Q: The target is the phosphotransferase system (PTS) lactose/cellobiose-specific IIA subunit from Bacillota.

Target sequence: MATEEQIFTIISATGTAKSMYMKALDEYKKNNVEQAEKLMKEGDQCLVDGHKIHSGLVQEEASGNAQDVSLILVHAEDQFMSAETIKTMVKEFMAVYSELNTLRQSATQNK

Starting nanobody, numbered sequentially: QVQLVESGGGLVQAGGSLRLSCAASGFTSSRRYIYWYRQAPGKEREWVAAIAILGDITRYADSVKGRFTISRDNAKNTVYLQMNSLKPEDTAVYYCNVLNFTDDDEEENYWGQGTQVTVSA

Co-folded model of the target and the binder:
Amino acid sequence: MATEEQIFTIISATGTAKSMYMKALDEYKKNNVEQAEKLMKEGDQCLVDGHKIHSGLVQEEASGNAQDVSLILVHAEDQFMSAETIKTMVKEFMAVYSELNTLRQSATQNK
Amino acid sequence: QVQLVESGGGLVQAGGSLRLSCAASGFTSSRRYIYWYRQAPGKEREWVAAIAILGDITRYADSVKGRFTISRDNAKNTVYLQMNSLKPEDTAVYYCNVLNFTDDDEEENYWGQGTQVTVSA
């Protein structure tokens, strides 16, 4: 049976990862590339914490200890996909801003 | 090297306030999840509040929402539980629990010794 502690850890780890990915985009918009990359890496580390707790639940179920499924557990599970989606979108937006910043710099130098 | 020191418990009248502290030193990672639990005489231990240090995410049990606030001071490596509008039902031993993930992604778990909170009618 999933504990409140396991569920909280999964939800908070995935939520923290999403927040860090969004903050990384904000830093990238300001041309703070090194800080943005640091935040992306920290977000990835938070997902590792969530995955470690989740693998314990999967191993328990694989050992024949079927668990009741609660709405809060389903919510914890869907947060991994949510975090991966945000990460993907942030990476795409960072690529867009990289091209925009290059164009802005060229326009300033050619005026 | 890791040390957990709980403090701030005591006797207070209903409607009063207390602030519990959990000083957690010796950790090298910021990937920490801190939980407050409580156990009343003759009852099972129950979760009260939680904070994830990275991201500053908090959660509360329904029985304490709006009355309790968990917070942190990273400079002091201390997590606080501010307890307002205390009720006799809040009487319990309160425990601090720290879940930490090391730089090698190893899970560690630490428990404090507990601090008594008594709320008189």

A: All structures and binding outcomes here are computed predictions, not measurements.

Q: In round 1, would ordering I51→V/G55→A/L99→T give me a better binder than the starting design?

A: No, it is predicted to be equivalent, so the starting design remains the reference. In CDR2, A55 settles against target T16, while V51 gives up a faint contact with target F8. In CDR3, T99 adds a hydrogen bond to target T9. However, binder Y33 and Y37 lose their hydrogen bonds to target D49 and E5, so gains and losses may cancel.

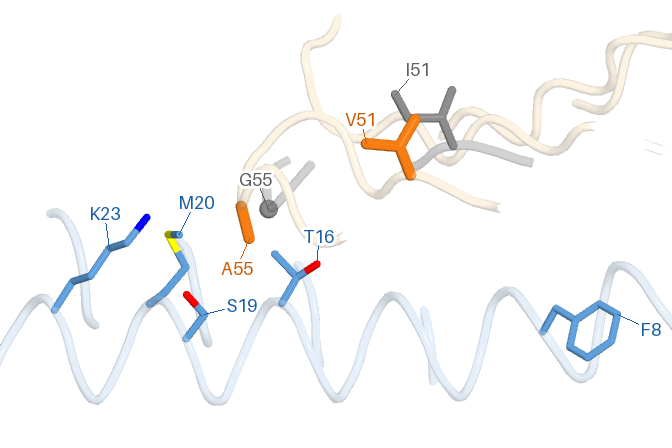
G55→A and I51→V near target F8, T16 and M20, with old side chains gray, new ones orange and target residues blue. In every panel, a dashed line is a polar contact in that particular model; a bond that most other predictions lack is treated as absent in the text.

Q: Is round 2's L54→P/G55→L/L99→V an improvement over the reference?

A: No, it is a large predicted step backward, with no reliable placement on the target. Binder L54 rests on target M20 in the reference. Proline there, next to a lost glycine, could distort CDR2, but the three mutations cannot be judged separately.

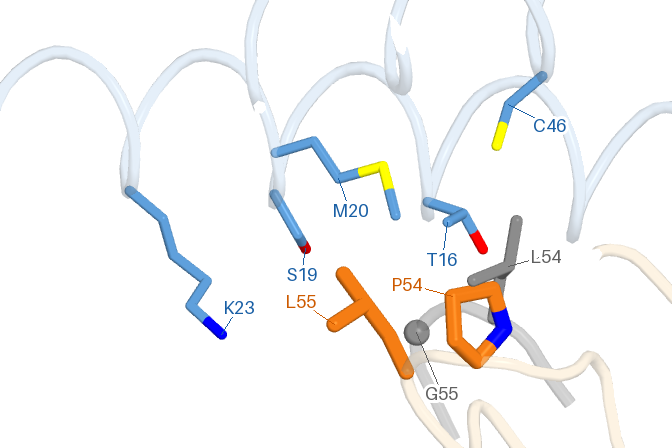
L54→P and G55→L near target T16, S19 and M20.

Q: In what direction, if any, would L54→Y move binding in round 3?

A: Downward, by prediction. The variant has no trustworthy bound structure to inspect. Leucine offers a compact hydrophobic partner for target M20, and a longer, rigid ring with a polar tip may fit that surface poorly.

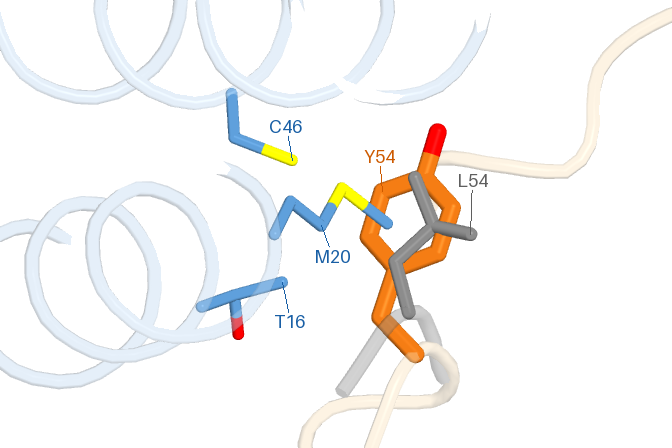
L54→Y near target T16, M20 and C46.

Q: Does round 4's D56→G damage the interface?

A: No, it is expected to benefit binding, and the variant becomes the reference. Neither residue at this CDR2 position makes lasting contact with the target, and the only addition is binder Y33 leaning on target D49. Glycine might let the loop turn more comfortably, but the contacts do not really explain the gain.

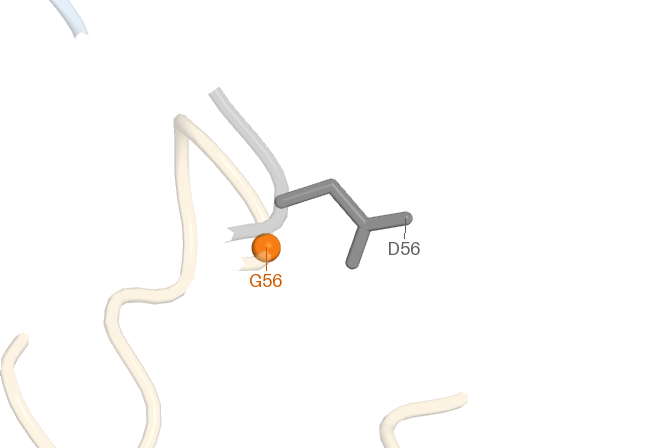
D56→G, with no target residue close enough to be drawn.

Q: Would round 5's Y35→L/G55→R/D105→N bind better or worse than the reference?

A: Much worse, according to the model, which finds no convincing arrangement for the pair. Y35 in CDR1 lies against target E5 and F8 and hydrogen-bonds to T9 and the E5 backbone. Leucine has no hydroxyl to make those bonds, so it is a plausible culprit, though the other mutations may contribute.

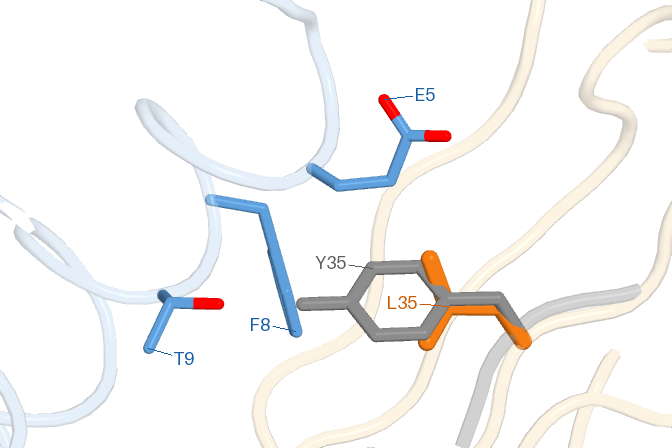
Y35→L laid onto the earlier design's pose, near target E5, F8 and T9.

Q: For round 6, would ordering S30→N/I57→D/D105→N give me a better binder?

A: Yes, a better binder is predicted, and it becomes the reference, with G56 carried along. Where binder I57 simply rested on target S12, D57 hydrogen-bonds to it and also touches F8. A carboxylate is a natural partner for a serine hydroxyl. In CDR3, N105 keeps the contact with target V48 and the backbone hydrogen bond to K52 while removing a negative charge near acidic D49. N30 in CDR1 stays off the target.

No single mutation can take the credit, and the gain comes even though binder Y33 loses its hydrogen bond to target D49.

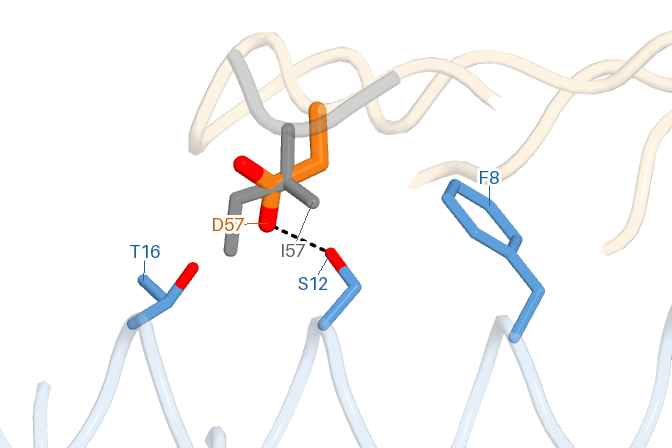
I57→D near target F8, S12 and T16.

Q: Is I51→T in round 7 an improvement?

A: No, it is predicted to be on par, and the reference stands. Isoleucine and threonine both just graze target F8, so this binder position probably contributes little directly.

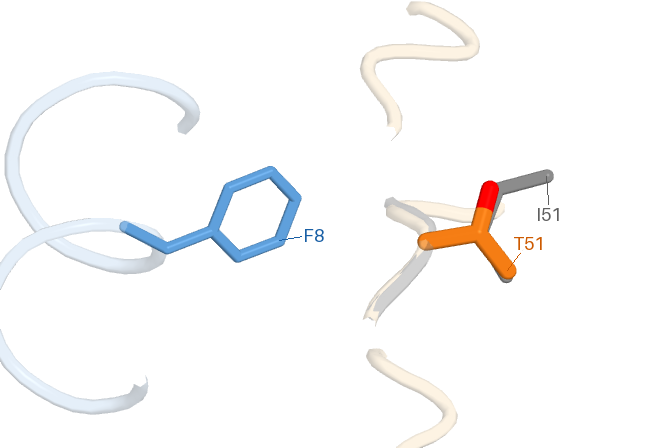
I51→T near target F8.

Q: Which way, if any, would round 8's G55→Q move binding?

A: Predicted binding stays put, so the mutation is not kept. Glycine hardly reaches target T16, whereas glutamine lies against it and hydrogen-bonds to both its side chain and backbone. Those bonds may only repay the cost of shedding water and ordering a flexible side chain.

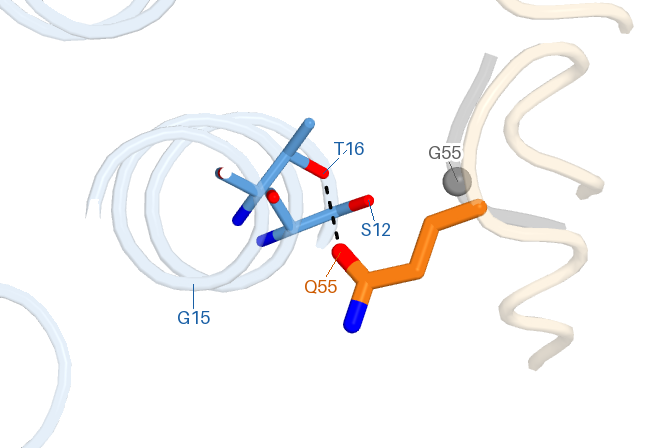
G55→Q near target S12, G15 and T16.

Q: Does N30→S/D57→F/N105→D damage the interface in round 9?

A: Yes, predicted binding suffers badly. Binder positions 30 and 105 return to their starting residues with unchanged contacts. F57 spreads over target S12, G15 and T16 but loses the hydrogen bond to S12 and the contact with F8. This suggests that a polar partner suits the spot better than a large hydrophobic one, although the restored charge at 105 may also matter.

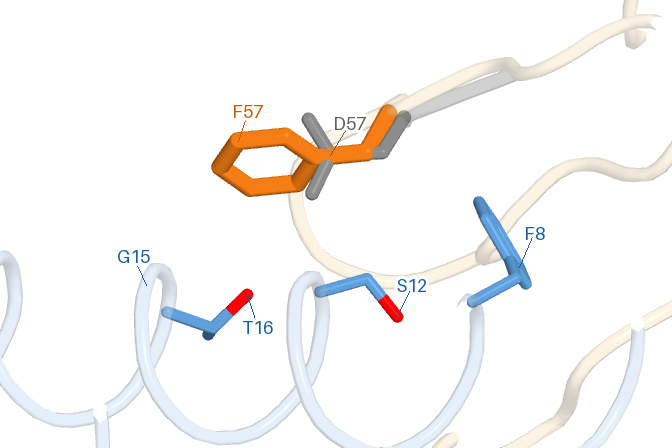
D57→F near target F8, S12, G15 and T16.

Q: Would round 10's F101→I bind better or worse than the reference?

A: Far worse, the model says. The F101 ring in CDR3 spans target D49, K52 and I53, while isoleucine reaches only D49. A broad, flat ring can cover both I53 and the hydrocarbon stem of K52, and that coverage seems to matter. Binder Y33 regains its hydrogen bond to target D49 without rescuing the design.

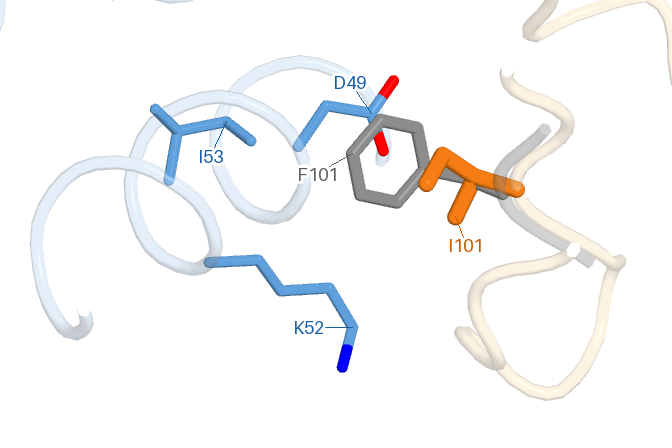
F101→I near target D49, K52 and I53.

Q: Would ordering Y33→H in round 11 give me a better binder?

A: No, the prediction is a worse one. Y33 in CDR1 sits on target T9. Histidine keeps that contact, adds F8 and hydrogen-bonds to S12, but binder D57 loses its own bond to that serine. The smaller, more polar ring may be displacing a useful interaction.

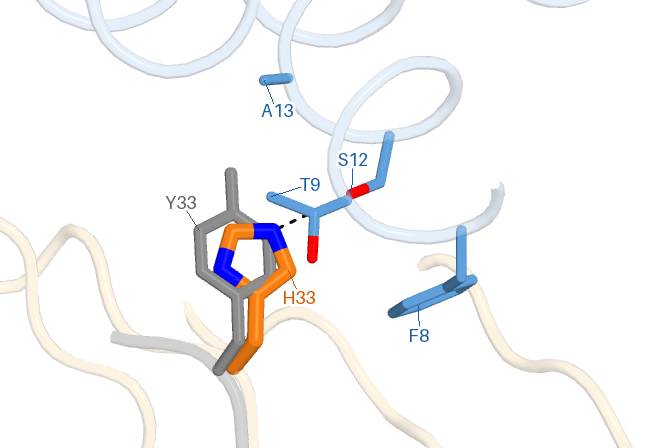
Y33→H near target F8, T9, S12 and A13.

Q: Is round 12's L54→W/R59→M/F101→A an improvement over the reference?

A: No, it is a major step backward in the prediction, and no dependable complex emerges. All three binder positions touch the target in the reference: L54 at T16 and M20, R59 at F8, and F101 at D49, K52 and I53. Rounds 3 and 10 cast suspicion on enlarging 54 and shrinking 101, but the effect of M59 is unknown.

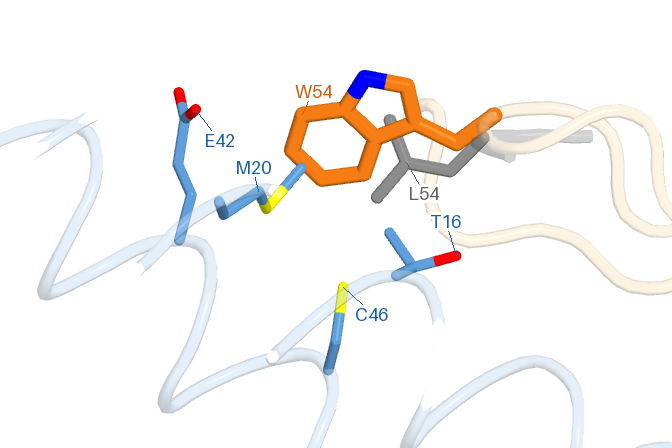
L54→W near target T16, M20 and C46.

Q: Where, if anywhere, would Y33→R move binding in round 13?

A: Sharply downward, as modelled, with no credible docking. The likely difficulty is that a long, charged side chain replaces the ring on target T9, in an uncharged stretch of helix where it could be costly to bury.

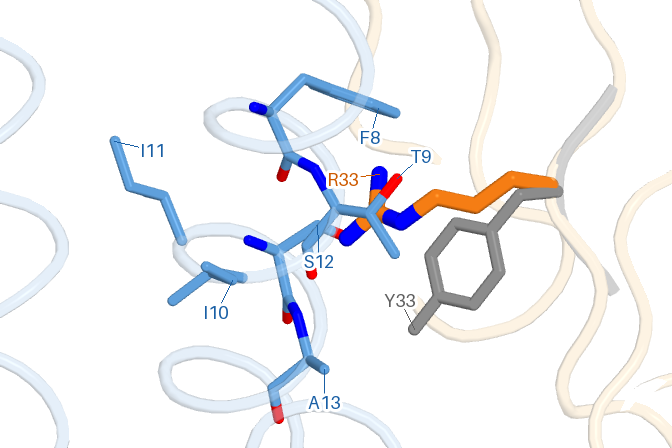
Y33→R laid onto the earlier design's pose, near target F8, T9, S12 and A13.

Q: Does round 14's Y33→I damage the interface?

A: Yes, binding is expected to suffer. Isoleucine keeps the contact with target T9 and adds F8, but binder F101 slips off target K52. With histidine and arginine also falling short, tyrosine's particular size and shape seem to matter, beyond being hydrophobic or having a ring.

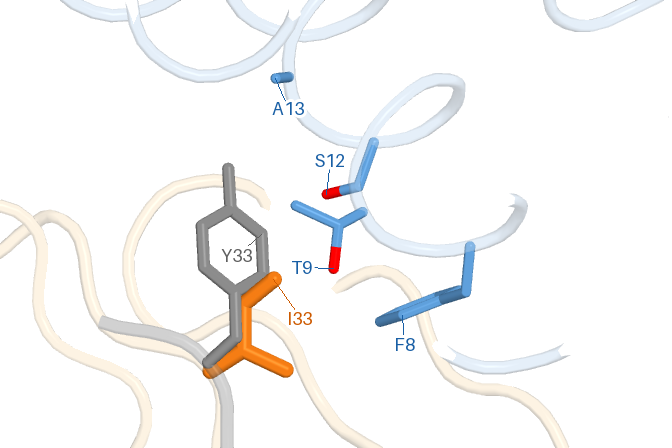
Y33→I near target F8, T9, S12 and A13.

Q: Would L99→M in round 15 bind better or worse?

A: Worse than the reference, by prediction. Leucine only brushes target T9 and I53, whereas methionine presses on both, and binder R59 gains a salt bridge to target E4. Yet the binder's framework residues Y37 and W47 stop packing against target E5. The longer side chain may nudge the nanobody out of its preferred seat.

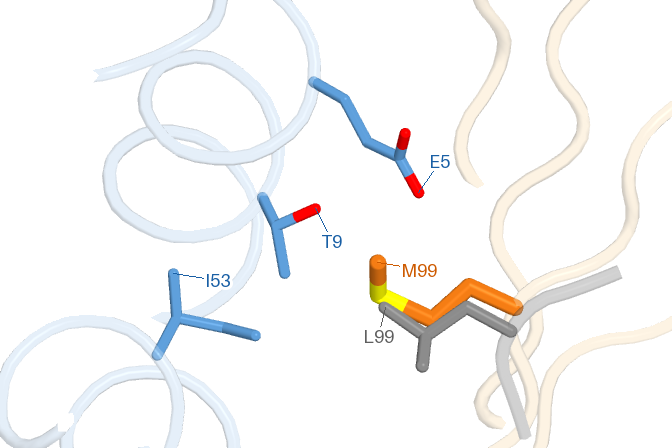
L99→M near target E5, T9 and I53.

Q: Would ordering round 16's F101→H give me a better binder?

A: No, a much worse one is predicted, and its position on the target is uncertain. Histidine is still a ring, but smaller and more polar, so it probably cannot replace phenylalanine's hydrophobic cover over target K52 and I53.

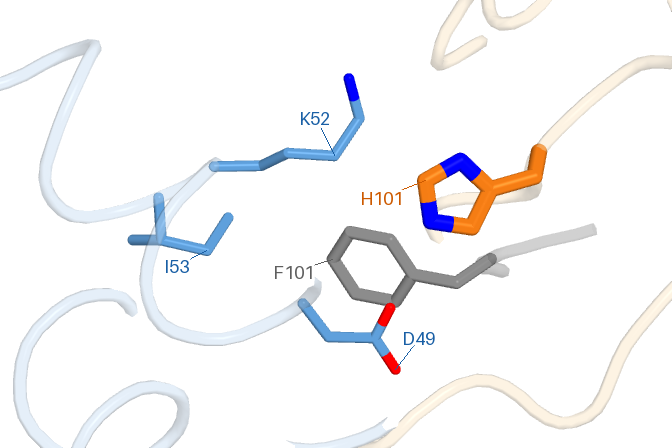
F101→H laid onto the earlier design's pose, near target D49, K52 and I53.

Q: Is D57→Q/T58→Y/F101→V an improvement in round 17?

A: No, it is a long step backward in predicted binding. Binder Q57 touches target S12 without hydrogen-bonding to it and leaves F8, which Y58 merely skims, as threonine did. V101 retains only target D49. That echoes round 10, so losing the ring could account for much of the drop, though it is not isolated here.

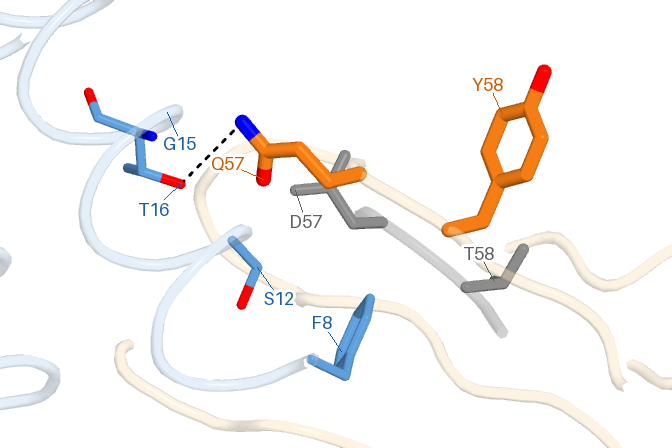
D57→Q and T58→Y near target F8, S12, G15 and T16.

Q: In what direction, if any, would A50→I move binding in round 18?

A: Steeply downward in the model. A50 in CDR2 lies against target F8. Isoleucine contacts T9 instead, while F8 loses binder D57 and meets binder W47. Alanine's small size apparently leaves room for the target's ring, and a branched side chain forces a rearrangement.

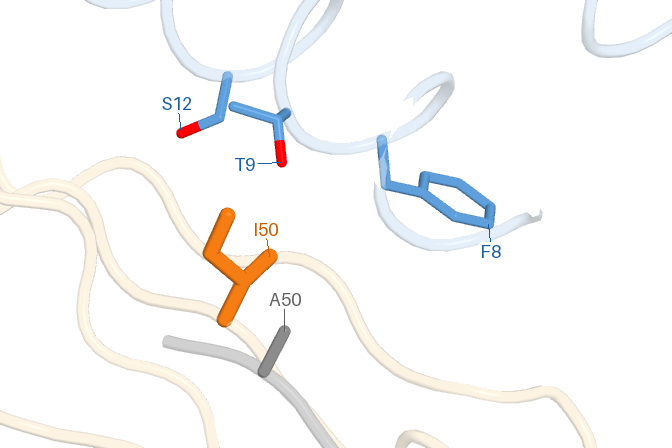
A50→I near target F8, T9 and S12.

Q: Which design comes out best overall?

A: The round 6 design, carrying S30→N/D56→G/I57→D/D105→N. It is predicted to bind far better than the start, with moderate confidence in the modelled interface.

Final sequence: QVQLVESGGGLVQAGGSLRLSCAASGFTSNRRYIYWYRQAPGKEREWVAAIAILGGDTRYADSVKGRFTISRDNAKNTVYLQMNSLKPEDTAVYYCNVLNFTDDNEEENYWGQGTQVTVSA

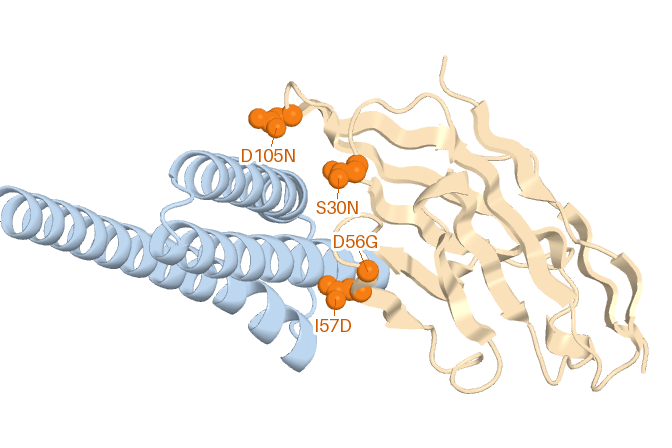
The whole final complex, with the target pale blue, the binder pale orange and side chains that differ from the start as orange spheres.

Q: What does this target want from a binder?

A: The predictions favor a close fit to two helical patches. On the one running from target E4 to M20, they favor a small residue at binder 50 to accommodate F8, tyrosine at 33 against T9, and leucine at 54 against T16 and M20. The best design also uses Y35 and Y37 to hydrogen-bond to target T9 and E5, with W47 against E4 and E5 and R59 against F8, though none of these four is tested alone.

On the patch from target Q45 to I53, they favor a large hydrophobic ring at binder 101. Binder R31, never varied, forms a salt bridge with target D49.

Glycine is preferred to aspartate at binder 56. Aspartate at 57, bonded to target S12, and neutral asparagine at 105 are favored as part of a combination with N30. Positions 51 and 55 tolerate some change without predicted gain.

The predictions argue against bulk at binder 50, tyrosine at 54, methionine at 99, replacing Y33, and a smaller or more polar residue at 101. They also caution against judging a design by its new hydrogen bonds, since several variants gain them with no improvement in predicted binding.